# Side-chain swaps in a nanobody against a Planctomycetota carbohydrate-binding domain-containing protein

The binder covers a patch of β-strands bearing aromatic and small nonpolar side chains, bordered by loops and short helices that carry several charges. This surface belongs to a carbohydrate-binding domain-containing protein from Planctomycetota, and the sequence shown may be one domain of it.

Target sequence: MAKDSQLVDPTILFRFEVRLLRHELKWTSRGLTLPESCRLPSFGALSGGPIFADLRVAWAPEGIGFTVKVAGKRAMPWCRDTRLDESDGVHLWIDTRNSPNIHRATQHCHRFLWLPAGGGPQRERPVARLVPINRARGNPKPIGDKTLQIHAAPKHDGYELSGLIPASAMTGYDPIDQPRMGFFYAVADRELGYQSLTLSDAFPVAEDPSLWGEAALISP

Starting nanobody: QVQLVESGGSLVQPGGSLRLSCAASGRTSSISAMGWFRQAPGKEREFVAAIELRLGLINYADSAKGRFTLSRDNTKNTVYLQMNSLKPDDTAVYYCAAARNTKGLYAPEQYDYWGQGTQVTVSS

Structure prediction before any mutation:
């Protein structure tokens, strides 16, 4: 495989790799803070996809954490906890077995969805959920209502959001012995569009783990 | 560039079902979303449902949620709108549309390509 062709051709149907750096996942009343070195690329921009979100992701033995800063909005985020797939927010897909040859999700394939609002009687609370992957052959272990941690802060032109996925929320999470995972992200916004790890002409990436990228869990 | 052809419009009784199809051809690799809109006589074109093609994420108008299902054929550039529990209020010309970007998919002005429309009439 030619190294130069991978750097400039987002239509190559090989799995993209990202590096997730190990970082302390210190959760406070203001959520999580991650350094710029944890910032993930949007390879979709090479195919004309939008970039409106600064998404940072880190791993630790106790779980995976992220932050996102969304900017450039003129309207409030559109969020409904009864319409999760249609809401503004962050989608994370994780395959703890890193299975490049499966086309339908298994119990090791997770979809986590994070909304900056939409919960509660006035839709004021942020929402974090482990949700089913469409057409999956199996689903991960269910988790309790408060297992995922989320914090949202509105901003004049967007929002900041952070989340924590404890190891217990991920079936098969074993980052020391299995430091490679299937991984994909998207930041959805009705106003700004969809920012994602890659853009592809192939099958819906949300349903087919063979189309996800690969995360290498790196200890700096 | 991109051509869209709708089919499946028909006369149906209240409570009935219809399945609309929209086939895309031409430079289909340039489209990032496909959707359905409808226009009743004397009314503006209104959003029904749309799919973002890379992620497979689907958005519905409130009037369609729970009754209509948008899907696609993964081996073809074709989307379908399954319409159940049809009401006289659903009578309209239904248009397929495609967009090169995913910005504002509920808004007709964001769509670059349009089909000719297919008539759906719900009447006893």
């Amino acid at each position: 495989m030619a190294k130069d062709s991978q750097l400039v051709d987002p239509t190559i149907l090989f799995r993209f790799e990202v590096r997730l750096l190990r970082h302390e996942l210190k959760w406070t009343s203001r959520g999580l803070t991650l350094p710029e070195s944890c910032r993930l690329p949007s390879f979709g921009a090479l195919s004309g996809g939008p970039i409106f979100a600064d998404l940072r992701v880190a791993w630790a033995p106790e779980g995976i954490g992220f932050t996102v800063k969304v900017a450039g909005k003129r309207a409030m985020p559109w969020c409904r906890d009864t319409r999760l797939d249609e809401s503004d927010g962050v989608h994370l897909w994780i395959d703890t077995r890193n299975s490049p040859n499966i086309h339908r999700a298994t119990q090791h394939c997770h979809r986590f969805l994070w909304l900056p609002a939409g919960g509660g009687p006035q839709r004021e609370r942020p929402v974090a959920r482990l949700v089913p992957i469409n057409r999956a052959r199996g689903n991960p272990k269910p988790i309790g209502d408060k297992t995922l941690q989320i914090h949202a802060a509105p901003k004049h032109d967007g929002y900041e959001l952070s989340g924590l996925i404890p190891a217990s929320a991920m079936t098969g999470y074993d980052p020391i012995d299995q430091p490679r995972m299937g991984f994909f992200y998207a930041v959805a916004d009705r106003e700004l569009g969809y920012q994602s790890l890659t853009l592809s002409d192939a099958f819906p990436v949300a349903e087919d783990p063979s189309l996800w990228g690969e995360a290498a869990l790196i200890s700096p | 560039q991109v051509q869209l052809v709708e089919s499946g419009g028909s006369l149906v009784q209240p409570g009935g079902s219809l399945r609309l199809s929209c086939a895309a051809s031409g430079r289909t690799s340039s489209i990032s979303a496909m959707g359905w809109f409808r226009q009743a006589p004397g009314k503006e074109r209104e959003f029904v449902a749309a799919i973002e093609l890379r992620l497979g994420l689907i958005n519905y108008a409130d009037s369609a949620k729970g009754r209509f299902t948008l899907s696609r054929d993964n081996t073809k550039n074709t989307v379908y709108l399954q319409m159940n529990s049809l009401k006289p209020d659903d009578t309209a010309v239904y248009y397929c549309a495609a967009a090169r970007n995913t910005k504002g998919l509920y808004a007709p002005e964001q769509y670059d390509y349009w089909g000719q429309g297919t008539q759906v009439t719900v009447s006893s």

The nanobody's 124 residues are numbered sequentially, not by an antibody scheme. Binding has not been measured, and every structure and outcome here is a computed prediction. Each variant is built on and compared with the baseline, the best design up to that point.

## L53W

When introduced into this binder, L53W has little predicted effect on binding. In CDR2, L53 only grazes target P204, while the larger tryptophan rests against target F203. The added contact brings no clear gain, and the starting design remains the baseline.

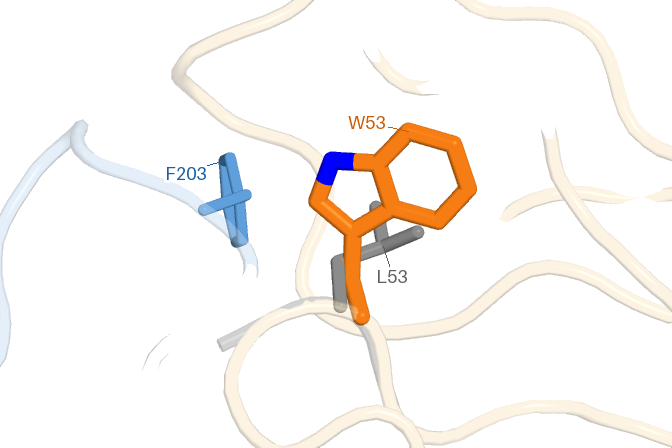
L53W beside target F203, with the old side chain in gray, the new one in orange and the target in blue. These views use one predicted model apiece and draw its polar contacts as dashes; the text goes by what most predictions agree on, which may be fewer bonds.

## L53A

Within the binder, L53A sharply decreases predicted affinity. With alanine, the model cannot place the binder reliably. Losing a glancing contact with target P204 hardly explains this, so leucine may also help shape CDR2.

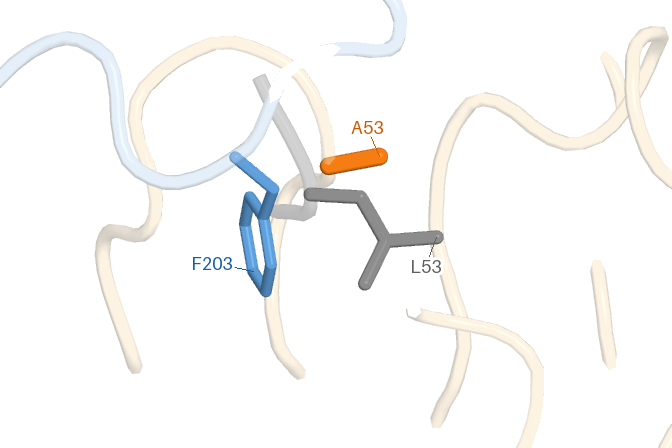
L53A with target F203.

## L55S

Predicted affinity for the L55S variant goes down steeply. L55 in CDR2 nestles among target F184, A186, Y194 and V205, and with serine no dependable binding mode emerges. A small hydroxyl-bearing side chain probably leaves this hydrophobic patch underfilled.

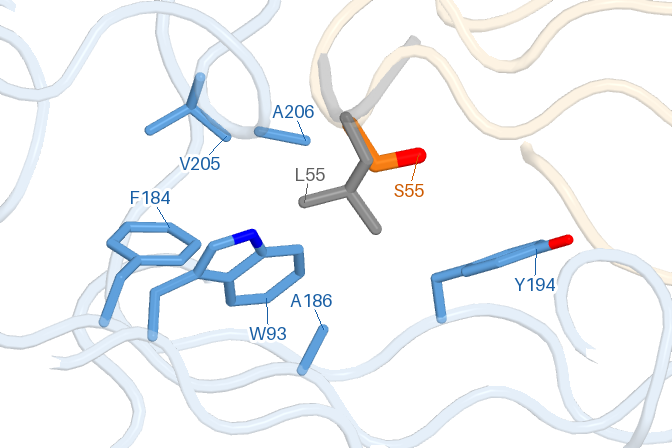
L55S laid onto the baseline pose, with target W93, F184, A186, Y194, V205 and A206.

## E52D

For E52D, the computed binding verdict is strongly unfavorable. E52 in CDR2 lies against target Y194, whereas the aspartate variant has no well-defined placement. Aspartate keeps the charge but is one methylene shorter, which suggests that reach matters here.

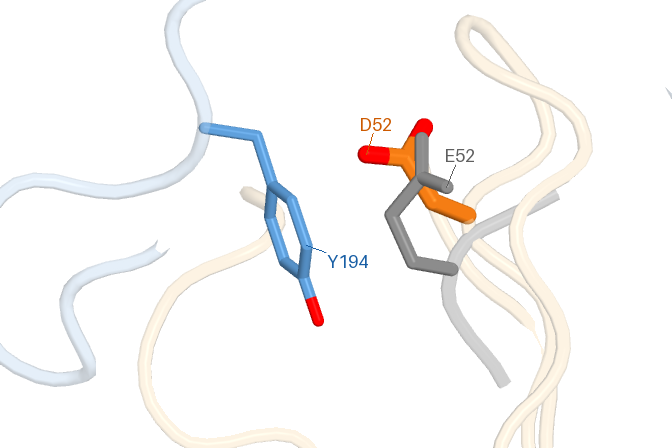
E52D with target Y194.

## N59L

In silico, the N59L variant's affinity improves over the baseline. N59 in CDR2 touches target E86 and hydrogen-bonds to target Y194. Leucine keeps the first contact and gives up the bond. That bond may be worth little once the cost of stripping water from the amide is paid, leaving a nonpolar side chain better suited. N59L is carried forward.

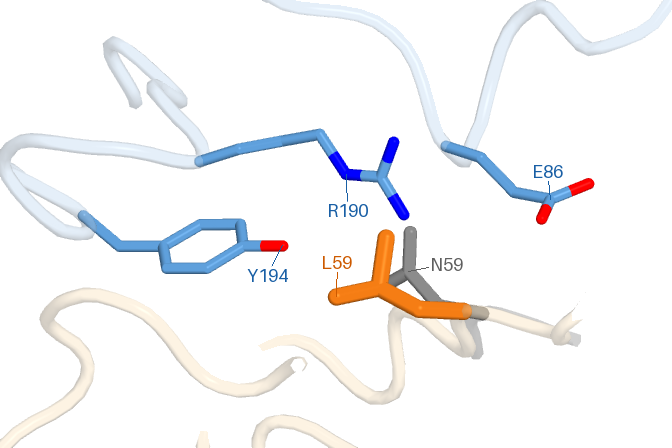
N59L with target E86, R190 and Y194.

## T102V

In the prediction, T102V appears to compromise binding severely. T102 in CDR3 sits against target Y194 and hydrogen-bonds to its backbone. Valine has nearly the same shape but no hydroxyl, and the binder's position becomes uncertain. A polar group seems to suit this spot beside the target's main chain.

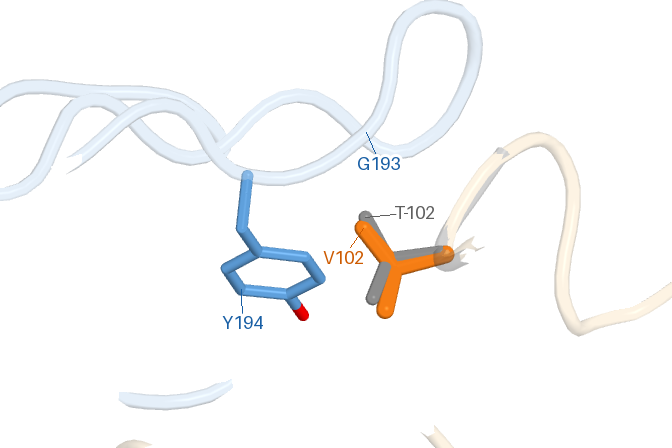
T102V laid onto the baseline pose, with target G193 and Y194.

## G104S

When introduced into this binder, G104S greatly impairs modelled binding. G104 in CDR3 forms a backbone-to-backbone hydrogen bond with target R190, and the serine variant yields no trustworthy complex. Serine could in principle make the same bond, so the contacts leave the loss unexplained.

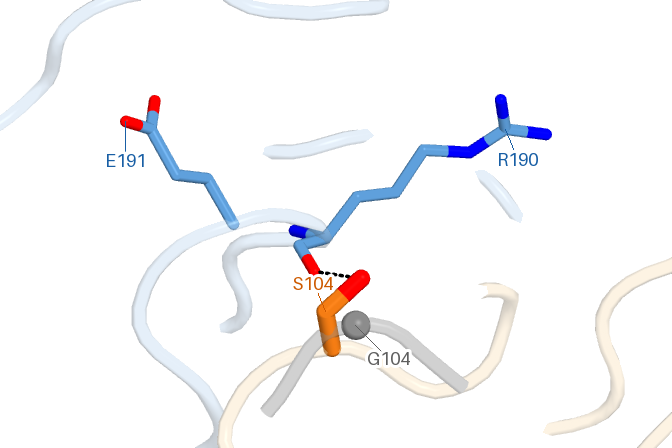
G104S with target R190 and E191.

## T102P

The T102P change markedly decreases the binder's expected affinity. Threonine's hydrogen bond and packing with target Y194 give way to an unresolved binding mode. Like valine, proline lacks the hydroxyl, and its ring may also distort the CDR3 backbone.

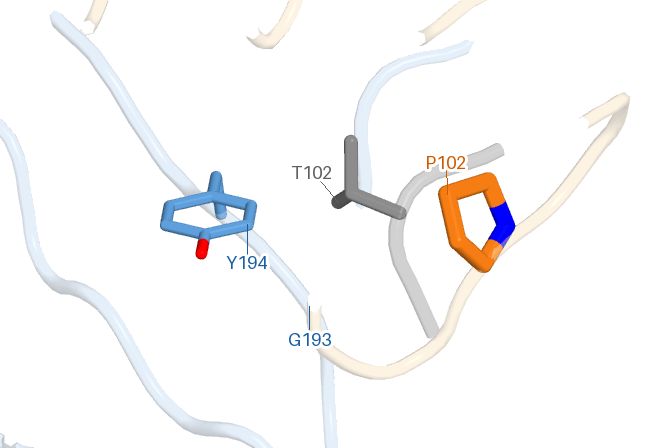
T102P with target G193 and Y194.

## L53F

Predicted affinity for the L53F variant falls a long way. Where leucine brushes target P204, phenylalanine only skims target F203. Elsewhere, binder L55 loses contact with target Y194, and binder N74 with target F203. The ring may nudge its neighbors out of place, but bulk alone cannot be the cause, since tryptophan is tolerated.

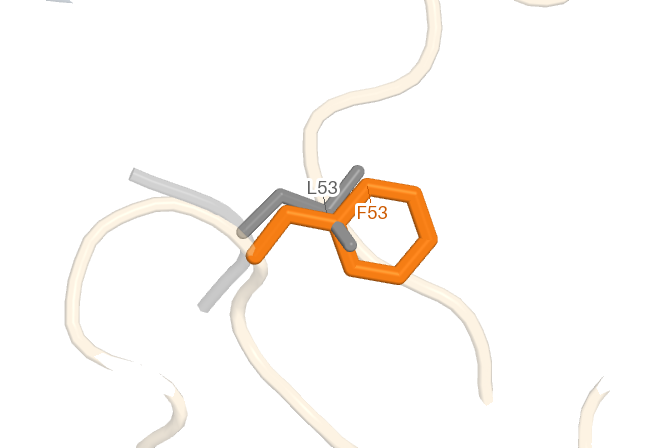
L53F, with no target residue close enough to be drawn.

## G104M

For G104M, the modelled binding verdict is favorable. Methionine preserves the backbone hydrogen bond to target R190 and adds contact with target E191. Its long, flexible side chain plausibly lies along the glutamate's nonpolar stem, as the short, polar serine could not. The position evidently does not require glycine, and G104M joins N59L in the baseline.

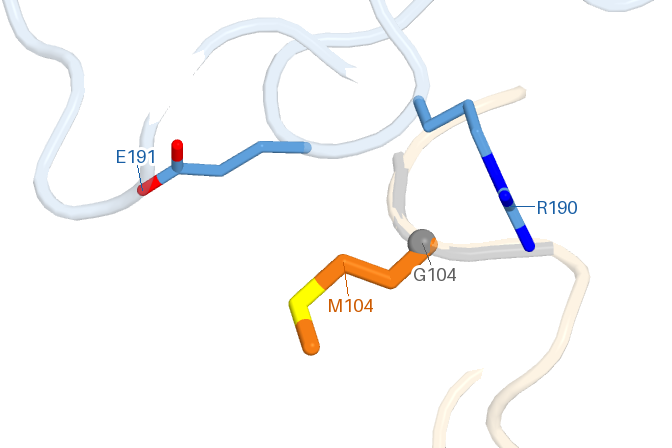
G104M with target R190 and E191.

## L57F

In silico, the L57F variant's affinity improves greatly over the baseline. L57 in CDR2 contacts target D85, H91 and Y194. Phenylalanine leaves D85, keeps the other two and reaches target A186 and A188. These small alanines probably leave a hollow on the strands that a flat ring fills better than leucine.

Neighboring contacts shift too, and may contribute. Binder R54 moves its hydrogen bond from the backbone of target S200 to that of target S47, while binder L55 trades target A186 and Y194 for F184 and S196. The baseline becomes L57F/N59L/G104M.

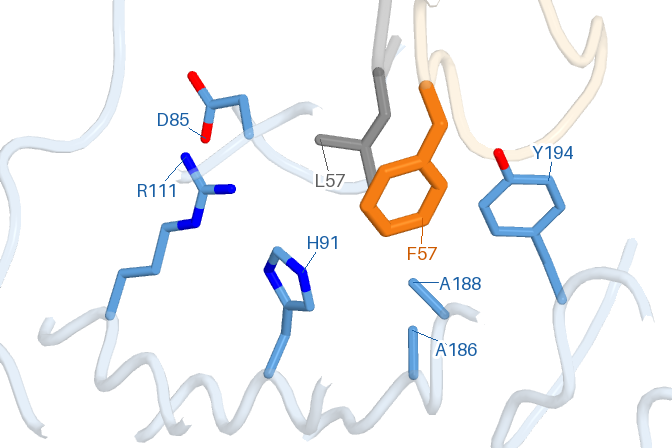
L57F with target D85, H91, R111, A186, A188 and Y194.

## T102P on L57F/N59L/G104M

According to the model, T102P appears to compromise binding badly in this background too. Threonine lies against target Y194, whereas proline holds no consistent contact and the binder docks differently. T102 shows no hydrogen bond to the target in this baseline, so lost packing or altered loop shape probably matters as well as the hydroxyl.

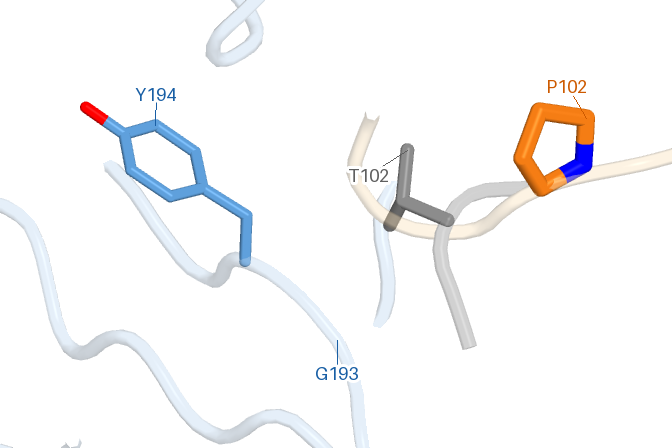
T102P with target G193 and Y194.

## L53D

When introduced into this binder, L53D is predicted to impair binding heavily. Leucine now only grazes target F203, yet aspartate leaves the complex poorly defined. A negative charge may be unwelcome near target D201, but alanine and phenylalanine also fare badly without one. The contacts offer no single explanation for this position.

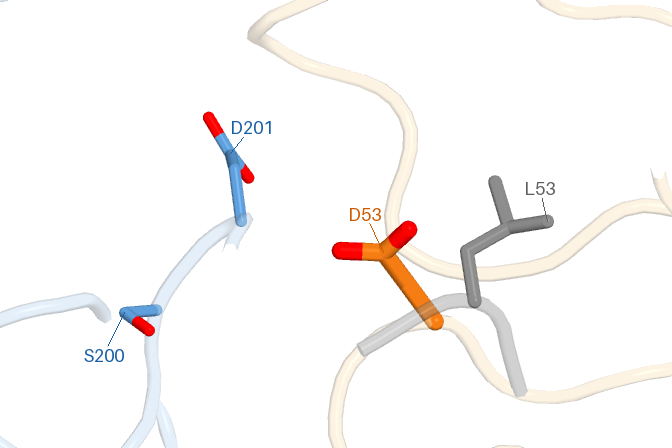
L53D laid onto the baseline pose, with target S200 and D201.

## L55Y

Within the binder, L55Y strongly decreases computed affinity. Leucine fits against target F184, S196 and L199, and the model finds no convincing arrangement with tyrosine. Taken with L55S, this suggests a snug, largely nonpolar site that serine underfills and tyrosine crowds.

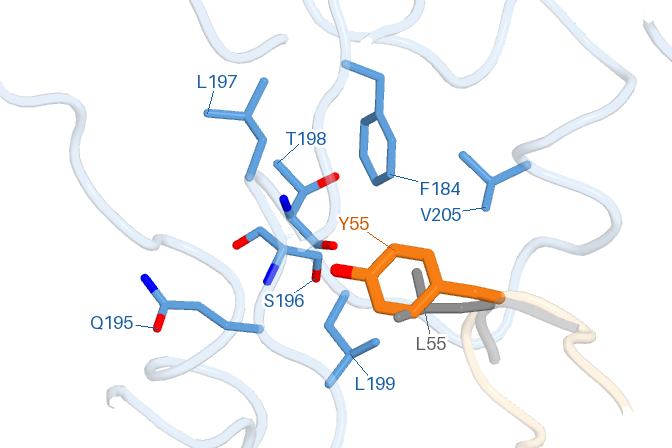
L55Y laid onto the baseline pose, with target F184, Q195, S196, L197, T198, L199 and V205.

## E52D on L57F/N59L/G104M

Predicted affinity for the E52D variant again drops sharply. Glutamate meets target Y194, but aspartate makes no lasting contact and the binder adopts another pose. The swaps gained since the earlier E52D variant apparently do not compensate for the shorter side chain.

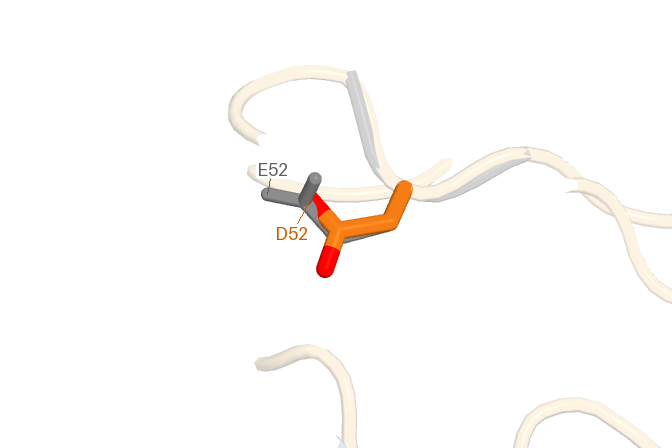
E52D with the baseline binder laid onto the new pose and no target residue near enough to be drawn.

## S29N

For S29N, the predicted binding verdict is neutral. Neither serine nor asparagine at this CDR1 position engages the target consistently, which probably explains why the exchange matters so little. The baseline keeps serine.

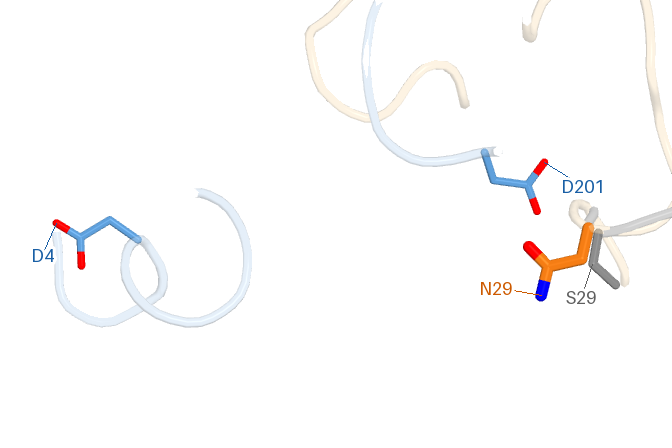
S29N with target D4 and D201.

## Y106W

As modelled, Y106W appears to weaken binding drastically. Y106 in CDR3 leans on target R190, a common pairing of aromatic ring and arginine. With tryptophan the binder cannot be positioned with confidence, perhaps because the wider ring does not fit beside this target loop. Tyrosine stays.

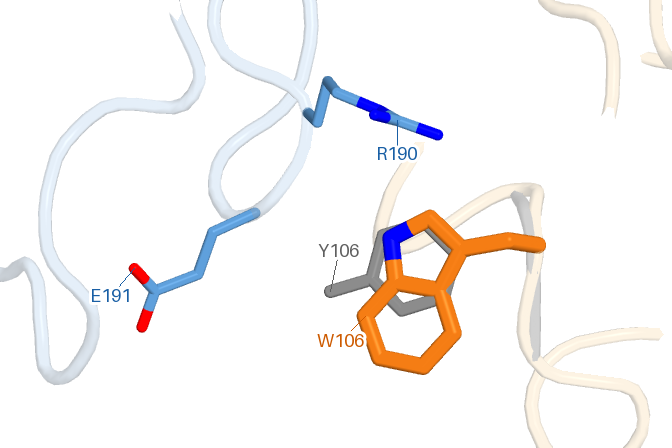
Y106W laid onto the baseline pose, with target R190 and E191.

## L57F/N59L/G104M and what the target favors

The best design overall is L57F/N59L/G104M. It has a confidently modelled interface and is predicted to bind far better than the starting nanobody.

Final sequence: QVQLVESGGSLVQPGGSLRLSCAASGRTSSISAMGWFRQAPGKEREFVAAIELRLGFILYADSAKGRFTLSRDNTKNTVYLQMNSLKPDDTAVYYCAAARNTKMLYAPEQYDYWGQGTQVTVSS

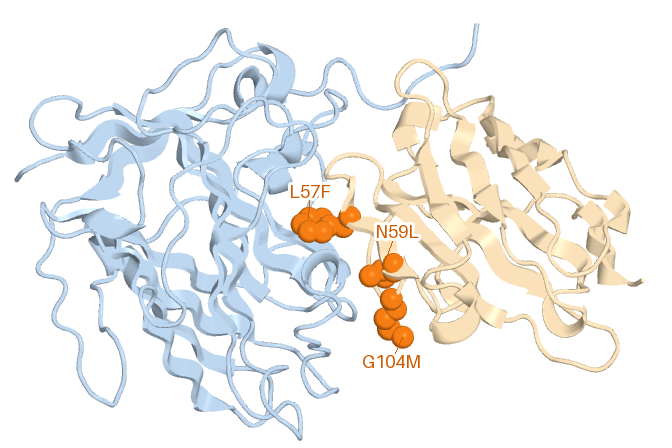
The whole final complex, with the target in pale blue, the binder in pale orange and the side chains changed by L57F/N59L/G104M as orange spheres.

The predictions favor a binder whose CDR2 covers the target's strands with closely sized nonpolar side chains. That means phenylalanine at 57 over target H91, A186, A188 and Y194, leucine at 55 against target F184, and leucine over asparagine at 59 beside target E86. Target Y194 is also flanked by binder E52 and T102, where a full-length glutamate and a small hydroxyl-bearing residue are preferred.

At target R190 and E191, the predictions favor methionine at binder position 104, with its backbone hydrogen bond intact, and tyrosine at 106. The framework adds salt bridges from D62 to target R83 and from K65 to target E86, though no variant tests them.

The models disfavor shortening binder E52, serine or tyrosine at 55, valine or proline at 102, serine at 104 and tryptophan at 106. Position 53 calls for care despite its slight contact, since only tryptophan among the replacements tried keeps pace with leucine.